Binding a Stage 0 sporulation protein A homolog with an antibody Fv

The target was the Stage 0 sporulation protein A homolog from Enterocloster bolteae, possibly a single domain of it.

Target sequence: METRILIVSKDSYLRNQLYQILYTASYDCYLASTRLAASVICKMFTPDVIMIDIILPFRDIAELLKMVPADCSCNVIAIKPNLFPQPLIDYDIKYNLSQPLDYSSTMNLFSTLPNQP

Starting Fv: VH: EVQLVESGPALVKPTQTLTLTCSFSGFSLSAGIFAASWIRQPPGKALEWLALILTIGEFVYITYSSSLKTRLTISKDTSKSQVVLTMTNMDPVDTATYYCARVGEFGDYFGREFGLWGRGTLVTVSS VL: QPVLTQPPSASGTPGQRVTISCSGSSSNIRIYEVSWYQQVPGTAPKLLIYGNSNRPSGVPDRFSGSKSATSASLAISGLQSEDEADYYCAARPASNPHDAVFGGGTKLTVL

Predicted structure:
């Protein structure tokens, strides 16, 4: 039962924090700091869940979302900053997780995703 | 030009650990990305994928054949431009030619195809 | 039983068109991209087709690949004696998307 999670963020602290939470929950985690690296991981490892830091430029987020196959059950999660002055809603991203992150809120979100192991 | 050369023992006894090295030379990086794989082929039989290592800048990602993962370890020695495969508890059924291969990168396409292969090295497992 | 099934052999005469099938399932070929490899006896495999239908530089355009539903096909037009080799398809299974699975191989004889 190795659910594959890709975390896309330029923030190394956020990536490491999510990695620790998800590793504790026995997920396989992949880290990317750029759109290109994330694209390569998608092609080579086919993540079940993609977590995208929405501070990334919208064009980069849009390009990543094109990588998700239409017939794939891959879930996309937006990671929102603590102080988000206005909602930046991307119509292609149904799930979100707000900072600051903790184990229980993260696991609660994952329990709501379709096609859970 | 990218070149791959496998090296390791030609003969291994049952139960021993096999260590194979793939030496790389002359490659170009697209965005600092490198991927390599090991594939084996028993005499007269089909190809069997063993392991993949992907490096992206400082990050390293590894995956193994699900049927063999408890016996396999793949690593990269960046200082020597080498990828190393270790396979434990060798058995006569593991007799095969072992290939290393470079993975992915055709222009803007990045996939898991094996675009460049070494010549292979025959490993015989016998008492 | 191999996950990807190829005919064990195929044959043709110079100038003919030959196709080699690769039968999979809804859990591999339907979902994932197919690649094809040529292996001349005694040599390492060589990539012929990636991403279902793309040719790497240096592969003649008489080699073509296609995919339909749960099957993939390699076609060789204008068959030449140098095309005599073993041909393998490869794809990923849905149960283990990290894996690469090869077909059993097809030995092509040029008569």
């Amino acid at each position: 039962m190795e659910t594959r999670i890709l975390i896309v963020s330029k923030d190394s602290y956020l990536r490491n924090q999510l990695y620790q939470i998800l590793y504790t929950a026995s997920y396989d985690c992949y880290l990317a700091s750029t759109r290109l690296a994330a694209s390569v991981i998608c092609k080579m490892f086919t993540p079940d869940v993609i977590m995208i830091d929405i501070i990334l430029p919208f064009r980069d987020i849009a390009e990543l979302l094109k990588m998700v196959p239409a017939d794939c059950s891959c879930n996309v999660i937006a990671i929102k900053p603590n102080l988000f002055p206005q909602p930046l809603i991307d119509y292609d991203i149904k799930y979100n997780l707000s900072q600051p992150l903790d184990y229980s809120s993260t696991m609660n979100l994952f329990s709501t995703l379709p096609n859970q192991p | 030009e990218v070149q791959l050369v496998e090296s390791g023992p030609a003969l291994v006894k049952p139960t021993q650990t096999l260590t194979l090295t793939c030496s790389f030379s002359g490659f170009s990086l697209s965005a600092g990305i490198f991927a390599a794989s090991w594939i084996r082929q028993p005499p007269g039989k089909a190809l069997e994928w063993l392991a993949l290592i992907l490096t992206i800048g400082e990050f390293v990602y590894i995956t193994y054949s699900s049927s063999l993962k408890t016996r396999l370890t793949i690593s990269k020695d960046t200082s020597k431009s080498q990828v190393v495969l270790t396979m434990t508890n060798m058995d006569p059924v593991d007799t095969a030619t072992y290939y290393c291969a470079r993975v992915g990168e055709f222009g803007d396409y990045f996939g898991r195809e094996f675009g460049l292969w070494g010549r292979g090295t025959l490993v015989t497992v016998s008492s | 039983q191999p996950v990807l099934t190829q005919p064990p052999s195929a044959s043709g005469t110079p100038g003919q068109r030959v196709t080699i099938s690769c039968s999979g399932s809804s859990s591999n070929i339907r979902i994932y991209e197919v690649s094809w490899y040529q292996q001349v006896p005694g040599t390492a495999p060589k990539l012929l087709i990636y991403g279902n239908s793309n040719r790497p530089s240096g592969v003649p355009d008489r080699f073509s690949g296609s995919k339909s539903a749960t099957s993939a096909s390699l076609a060789i037009s204008g068959l030449q004696s140098e095309d005599e080799a073993d041909y393998y398809c490869a794809a990923r299974p849905a149960s283990n998307p990290h894996d690469a699975v090869f077909g059993g191989g097809t030995k092509l004889t040029v008569l």

The site centred on a target helix bearing hydrophobic L36, A37, V40, I41, M44 and F45 and positively charged K43, and extended onto neighbouring strands and loops. Binder residues are marked VH or VL, unmarked residues belong to the target, and numbering is sequential along each chain. All structures and outcomes here were computed predictions, unverified by experiment. Each mutant was built from, and compared with, the best design so far, called the parent sequence.

1. The VH G104Q, VH R112K and VL R92T mutant showed poorer predicted binding. In the parent sequence, both arginines hydrogen-bonded to the backbone of M44, a residue that VH G104 only grazed. The mutant could not be placed reliably on the target, so the cause stayed uncertain.

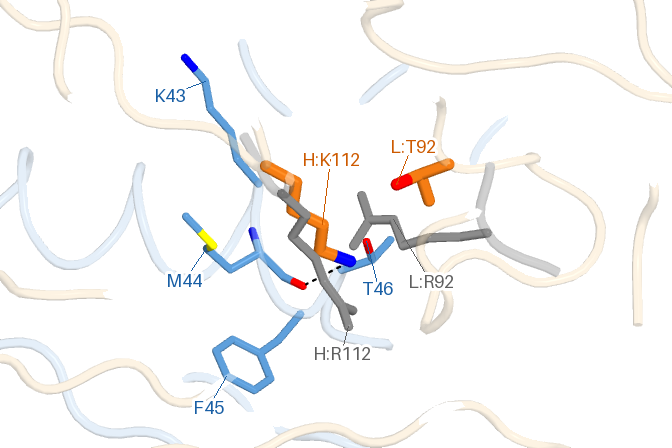
VH R112K and VL R92T near K43, M44, F45 and T46, with old side chains gray, new ones orange and target residues blue. These views use one predicted model apiece and draw its polar contacts as dashes; the text follows the consensus of the predictions, so the two can differ.

2. The combination of VH I33G, VH F59N and VL R92K was predicted to be a worse binder. VH I33 had rested against L36 and V40, VH F59 against L31, and VL R92 had hydrogen-bonded around the helix end. No dependable complex emerged, but glycine and asparagine plausibly gave up useful hydrophobic surface.

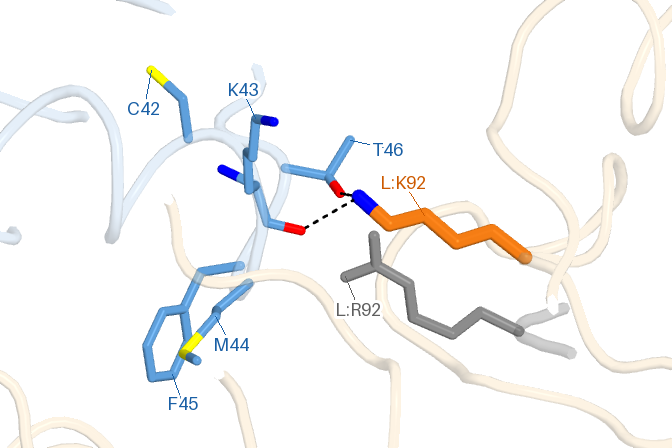
VL R92K beside target residues C42 to T46.

3. VH F110M with VH R112N appeared detrimental to modelled binding. The phenylalanine had covered L36 and V40, while the arginine lay along M44 and bonded to its backbone. Asparagine may have lacked the reach, though the mutant's position was too uncertain to tell.

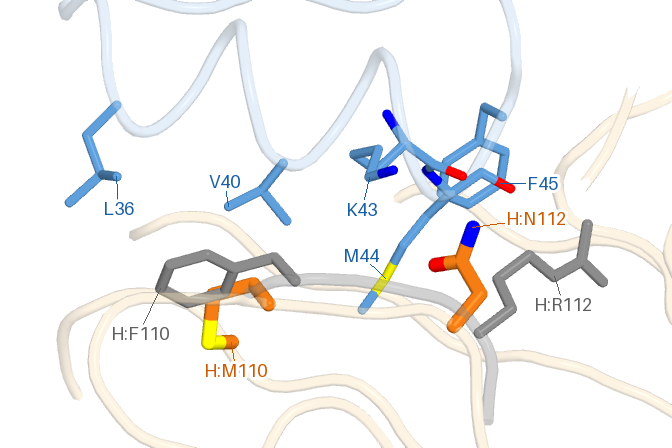
VH F110M and VH R112N, overlaid on the parent pose, near L36, V40, K43 and M44.

4. Predicted binding after VH R112N and VL H98R was weaker. These mutations replaced the residues touching M44 and F45, respectively. Without a trustworthy binding geometry, neither could be singled out.

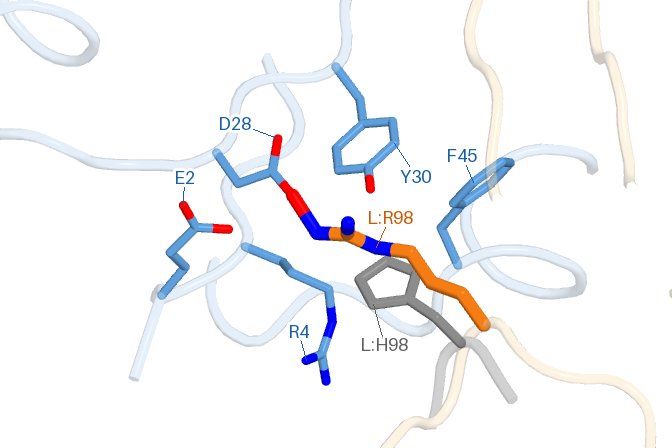
VL H98R among E2, R4, D28, Y30 and F45.

5. With VH E58Q and VL H98M swapped in, the Fv ended up a weaker binder in the model. VH E58 had made no consistent contact, while VL H98 had leaned on F45. The mutant's placement was unresolved, leaving the loss unexplained.

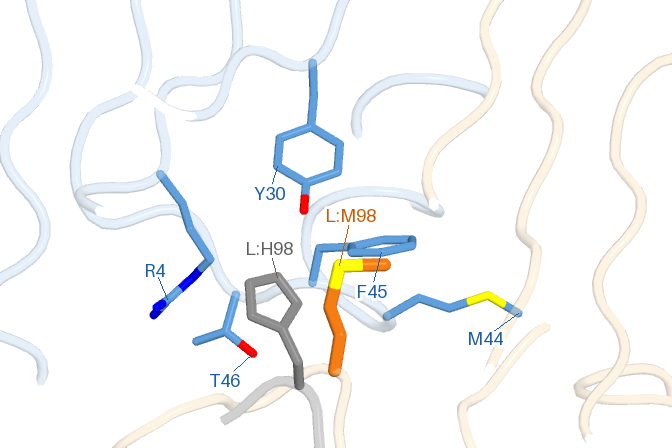
VL H98M, overlaid on the parent pose, near R4, Y30, M44, F45 and T46.

6. The VH I33L and VH Y109E mutant showed poorer computed binding. The first mutation reshaped a side chain lying against L36 and V40; the second put a charge where tyrosine had brushed K43. Glutamate can pair with lysine, but no reliable structure supported such a pairing here.

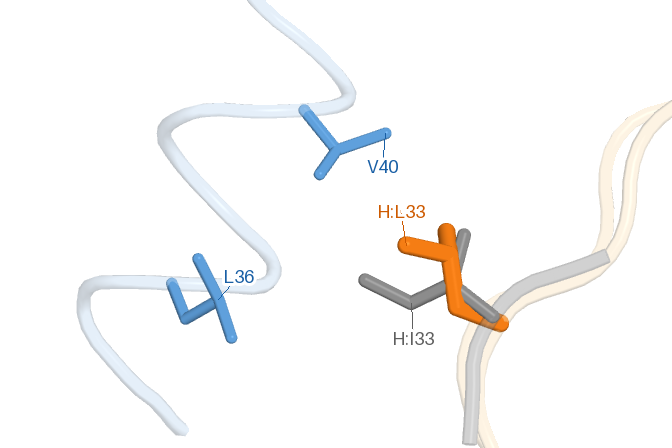
VH I33L, overlaid on the parent pose, beside L36 and V40.

7. VH R112L with VL E33Q was rated a worse binder by the prediction. A leucine side chain cannot donate arginine's hydrogen bond to the M44 backbone, and neutral glutamine cannot keep glutamate's salt bridge with K43. Either loss might have mattered, although the new interface was undetermined.

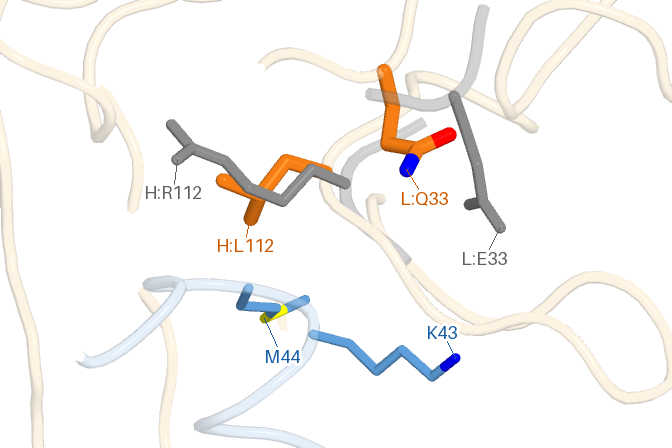
VH R112L and VL E33Q beside K43 and M44.

8. VH Y61E with VH G104T appeared harmful to predicted binding. VH Y61 had packed against Y30 and F45 and hydrogen-bonded to the L31 backbone, a combined role that glutamate would struggle to fill. Threonine also added bulk near M44. Both explanations remained guesses, as no convincing pose was found.

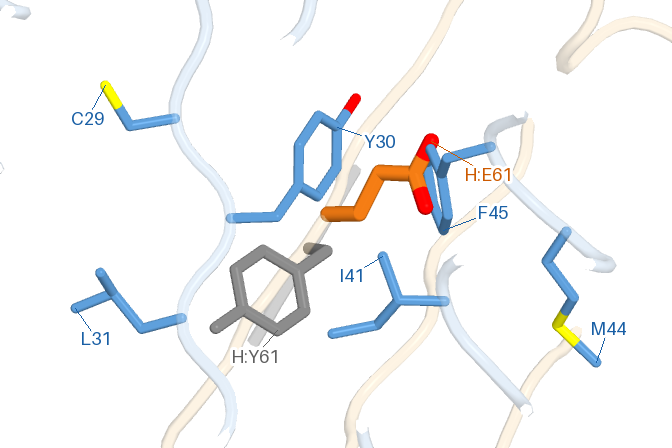
VH Y61E, overlaid on the parent pose, near Y30, L31, I41 and F45.

9. Modelled binding after VH I56P and VH G111D was weaker. VH I56 had contacted A37 and I41, and VH G111 had skimmed K43 and M44. Adding proline and removing glycine both restrict a backbone, so the loops may have been strained, but this mutant also lacked a credible placement.

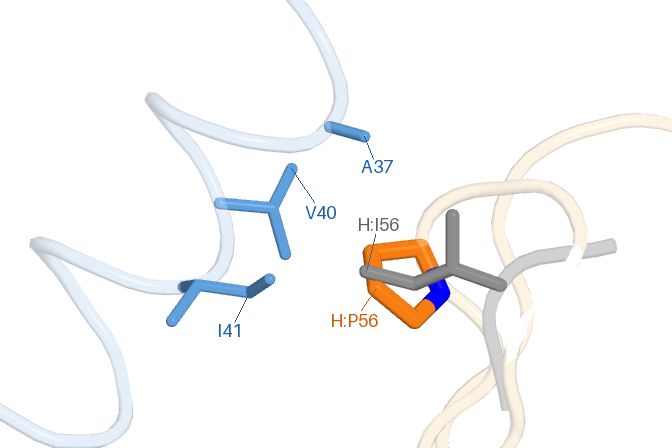
VH I56P beside A37, V40 and I41.

10. With VH G57E and VL I31Y swapped in, the Fv became a far stronger predicted binder. Where glycine had made no lasting contact, VH E57 hydrogen-bonded to the backbones and side chains of S33 and T34 and packed against S33 and A37. Backbone amides and hydroxyls just before a helix are natural partners for a carboxylate. Nearby, VH E58 gained a salt bridge with R15, and VH I56 shifted from I41 to V40. VL Y31 did not engage the target, so the glutamate was the likelier contributor, though it was not tested alone. Both mutations entered the parent sequence.

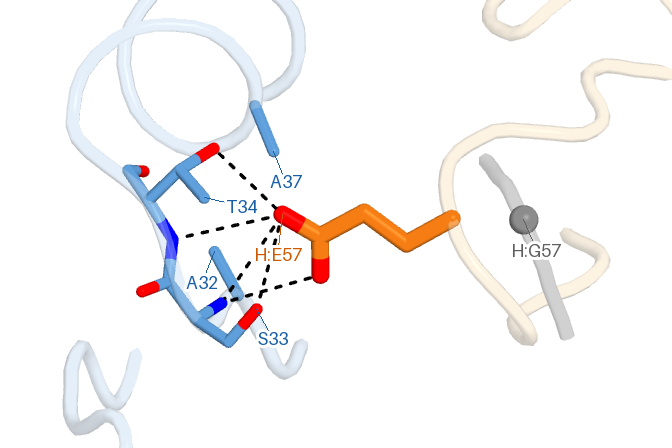
VH G57E with A32, S33, T34 and A37.

11. The VL R92K and VL H98R mutant showed better predicted binding. VL K92 kept the hydrogen bond to the K43 backbone and exchanged the M44 backbone for T46. VL H98 had by now settled against R4; arginine preserved that packing and added a salt bridge with D28 and a hydrogen bond to Y30, presumably thanks to its length and charge. Both mutations were kept. Each had appeared in a losing mutant, suggesting that the accompanying sequence mattered.

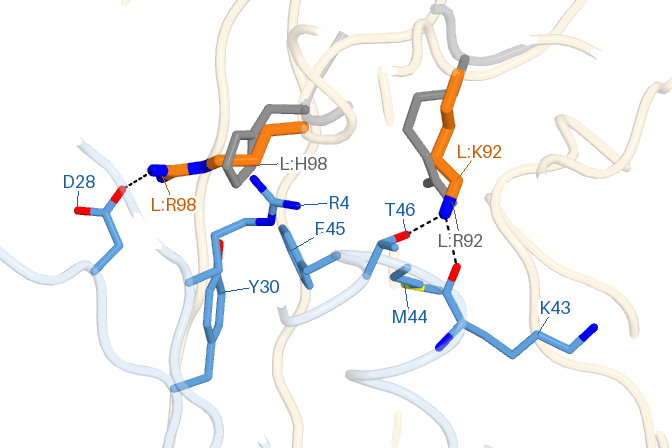
VL H98R and VL R92K with R4, D28, Y30, K43, M44 and T46.

12. VH F110M with VL E33D was predicted to be a roughly neutral change. Methionine kept the V40 contact and also reached M44, while the shorter aspartate still formed a salt bridge with K43. Conserving the type of chemistry apparently sufficed, but neither mutation was retained from this mutant.

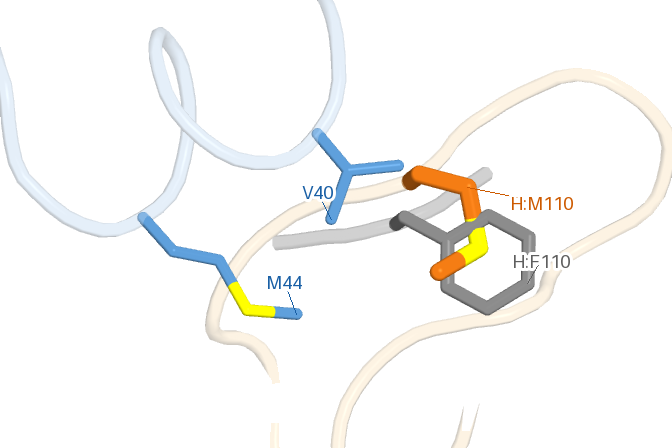
VH F110M beside V40 and M44.

13. VH R112F with VL V34A appeared detrimental to computed binding. Phenylalanine still packed against M44 but lost the backbone hydrogen bond, and new M44 contacts from VH V103, VH F110 and VL K92 evidently did not compensate. VL position 34 had no regular target contact in either form, though an indirect effect remained possible.

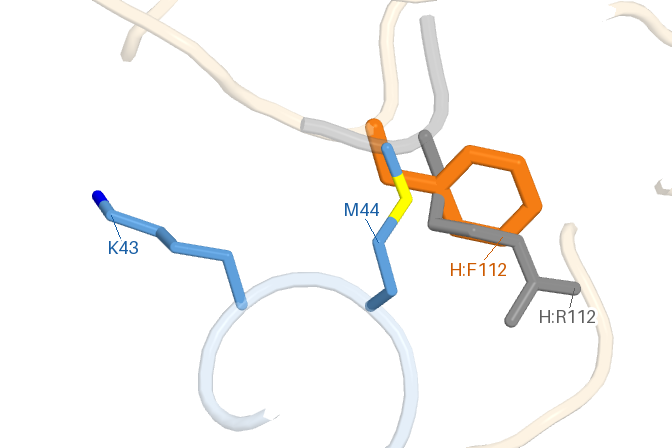
VH R112F beside K43 and M44.

14. Predicted binding after VH I56T, VH Y109F and VL P97R was far weaker. VH T56 lost V40, and neighbouring VH E57 lost its hold on S33, although VH F109 picked up V40 and VH E58 bonded to S33. VL R97 formed a salt bridge with D48 but gave up T46 and brought positive charge close to R4. Repulsion and the loosened glutamate contacts were both plausible causes.

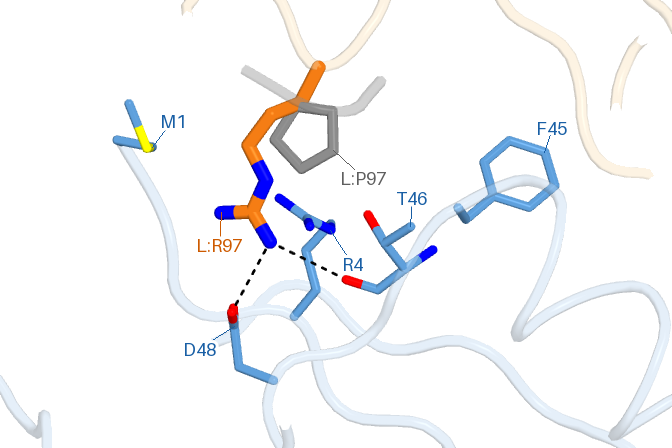
VL P97R among M1, R4, F45, T46 and D48.

15. With VH F110M, VL Y32G and VL A100L swapped in, the Fv ended up a stronger binder in the model. VH M110 again spanned V40 and M44, VL G32 lost the tyrosine's contact with T46, and VL L100 made no steady contact. Elsewhere, VH D108 gained a salt bridge with R35 and packing against L36, and VH V103 took over from VH A35 on M44. Since the methionine had been part of a neutral mutant earlier, the VL mutations may have helped indirectly by resettling the loops. All three joined the parent sequence.

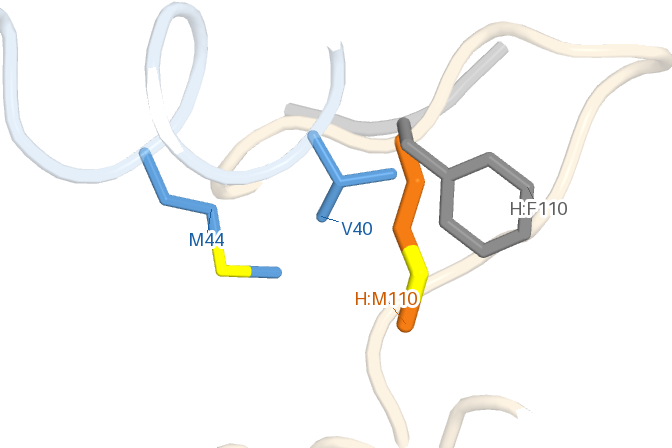
VH F110M with V40 and M44.

16. The VH G32D and VH R112N mutant showed poorer predicted binding. VH D32, like the glycine before it, found no stable partner, while VH N112 merely grazed K43 and M44. Losing arginine's packing and backbone hydrogen bond seemed the likelier cause, even though VL K92 now bonded to the M44 backbone.

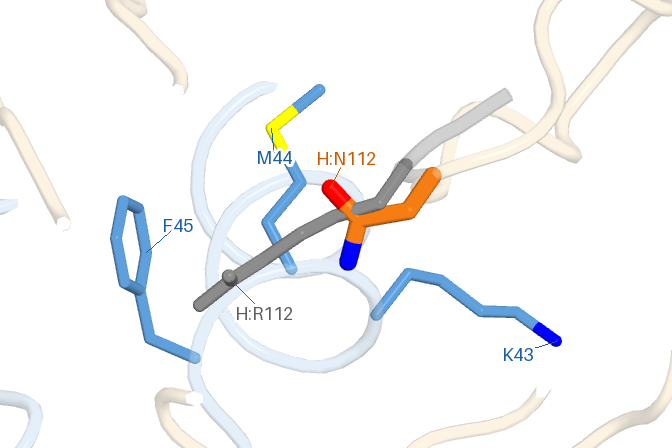
VH R112N beside K43, M44 and F45.

Mutant 15 was the best design overall, with a confidently modelled interface and far better predicted binding than the start. It carried VH G57E and F110M, plus VL I31Y, Y32G, R92K, H98R and A100L.

Final Fv: VH: EVQLVESGPALVKPTQTLTLTCSFSGFSLSAGIFAASWIRQPPGKALEWLALILTIEEFVYITYSSSLKTRLTISKDTSKSQVVLTMTNMDPVDTATYYCARVGEFGDYMGREFGLWGRGTLVTVSS VL: QPVLTQPPSASGTPGQRVTISCSGSSSNIRYGEVSWYQQVPGTAPKLLIYGNSNRPSGVPDRFSGSKSATSASLAISGLQSEDEADYYCAAKPASNPRDLVFGGGTKLTVL

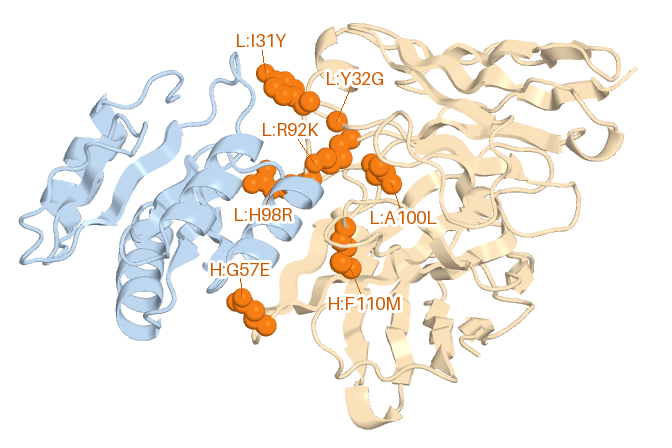
The final complex, with the target pale blue, the binder pale orange and side chains that differ from the start as orange spheres.

For this target, the predictions favored a hydrophobic centre ringed by polar contacts. VH I33, L54 and I56, with methionine or phenylalanine at VH 110, covered the helix, while aromatic VH F59 and Y61 met the adjoining strand. Around them, the best design placed glutamate at VH 57 for S33 and T34, and acidic side chains at VH 58, VH 108 and VL 33 for R15, R35 and K43, respectively. Long basic side chains suited VL 98, facing D28, and VL 92 and VH 112, bonding to the backbone at the helix end. Every mutant that replaced VH R112 fared worse, although none changed it alone. With the same caution, the predictions argued against stripping hydrophobic side chains from the centre, disturbing the contacts of VH E57, or adding positive charge at VL 97 beside R4.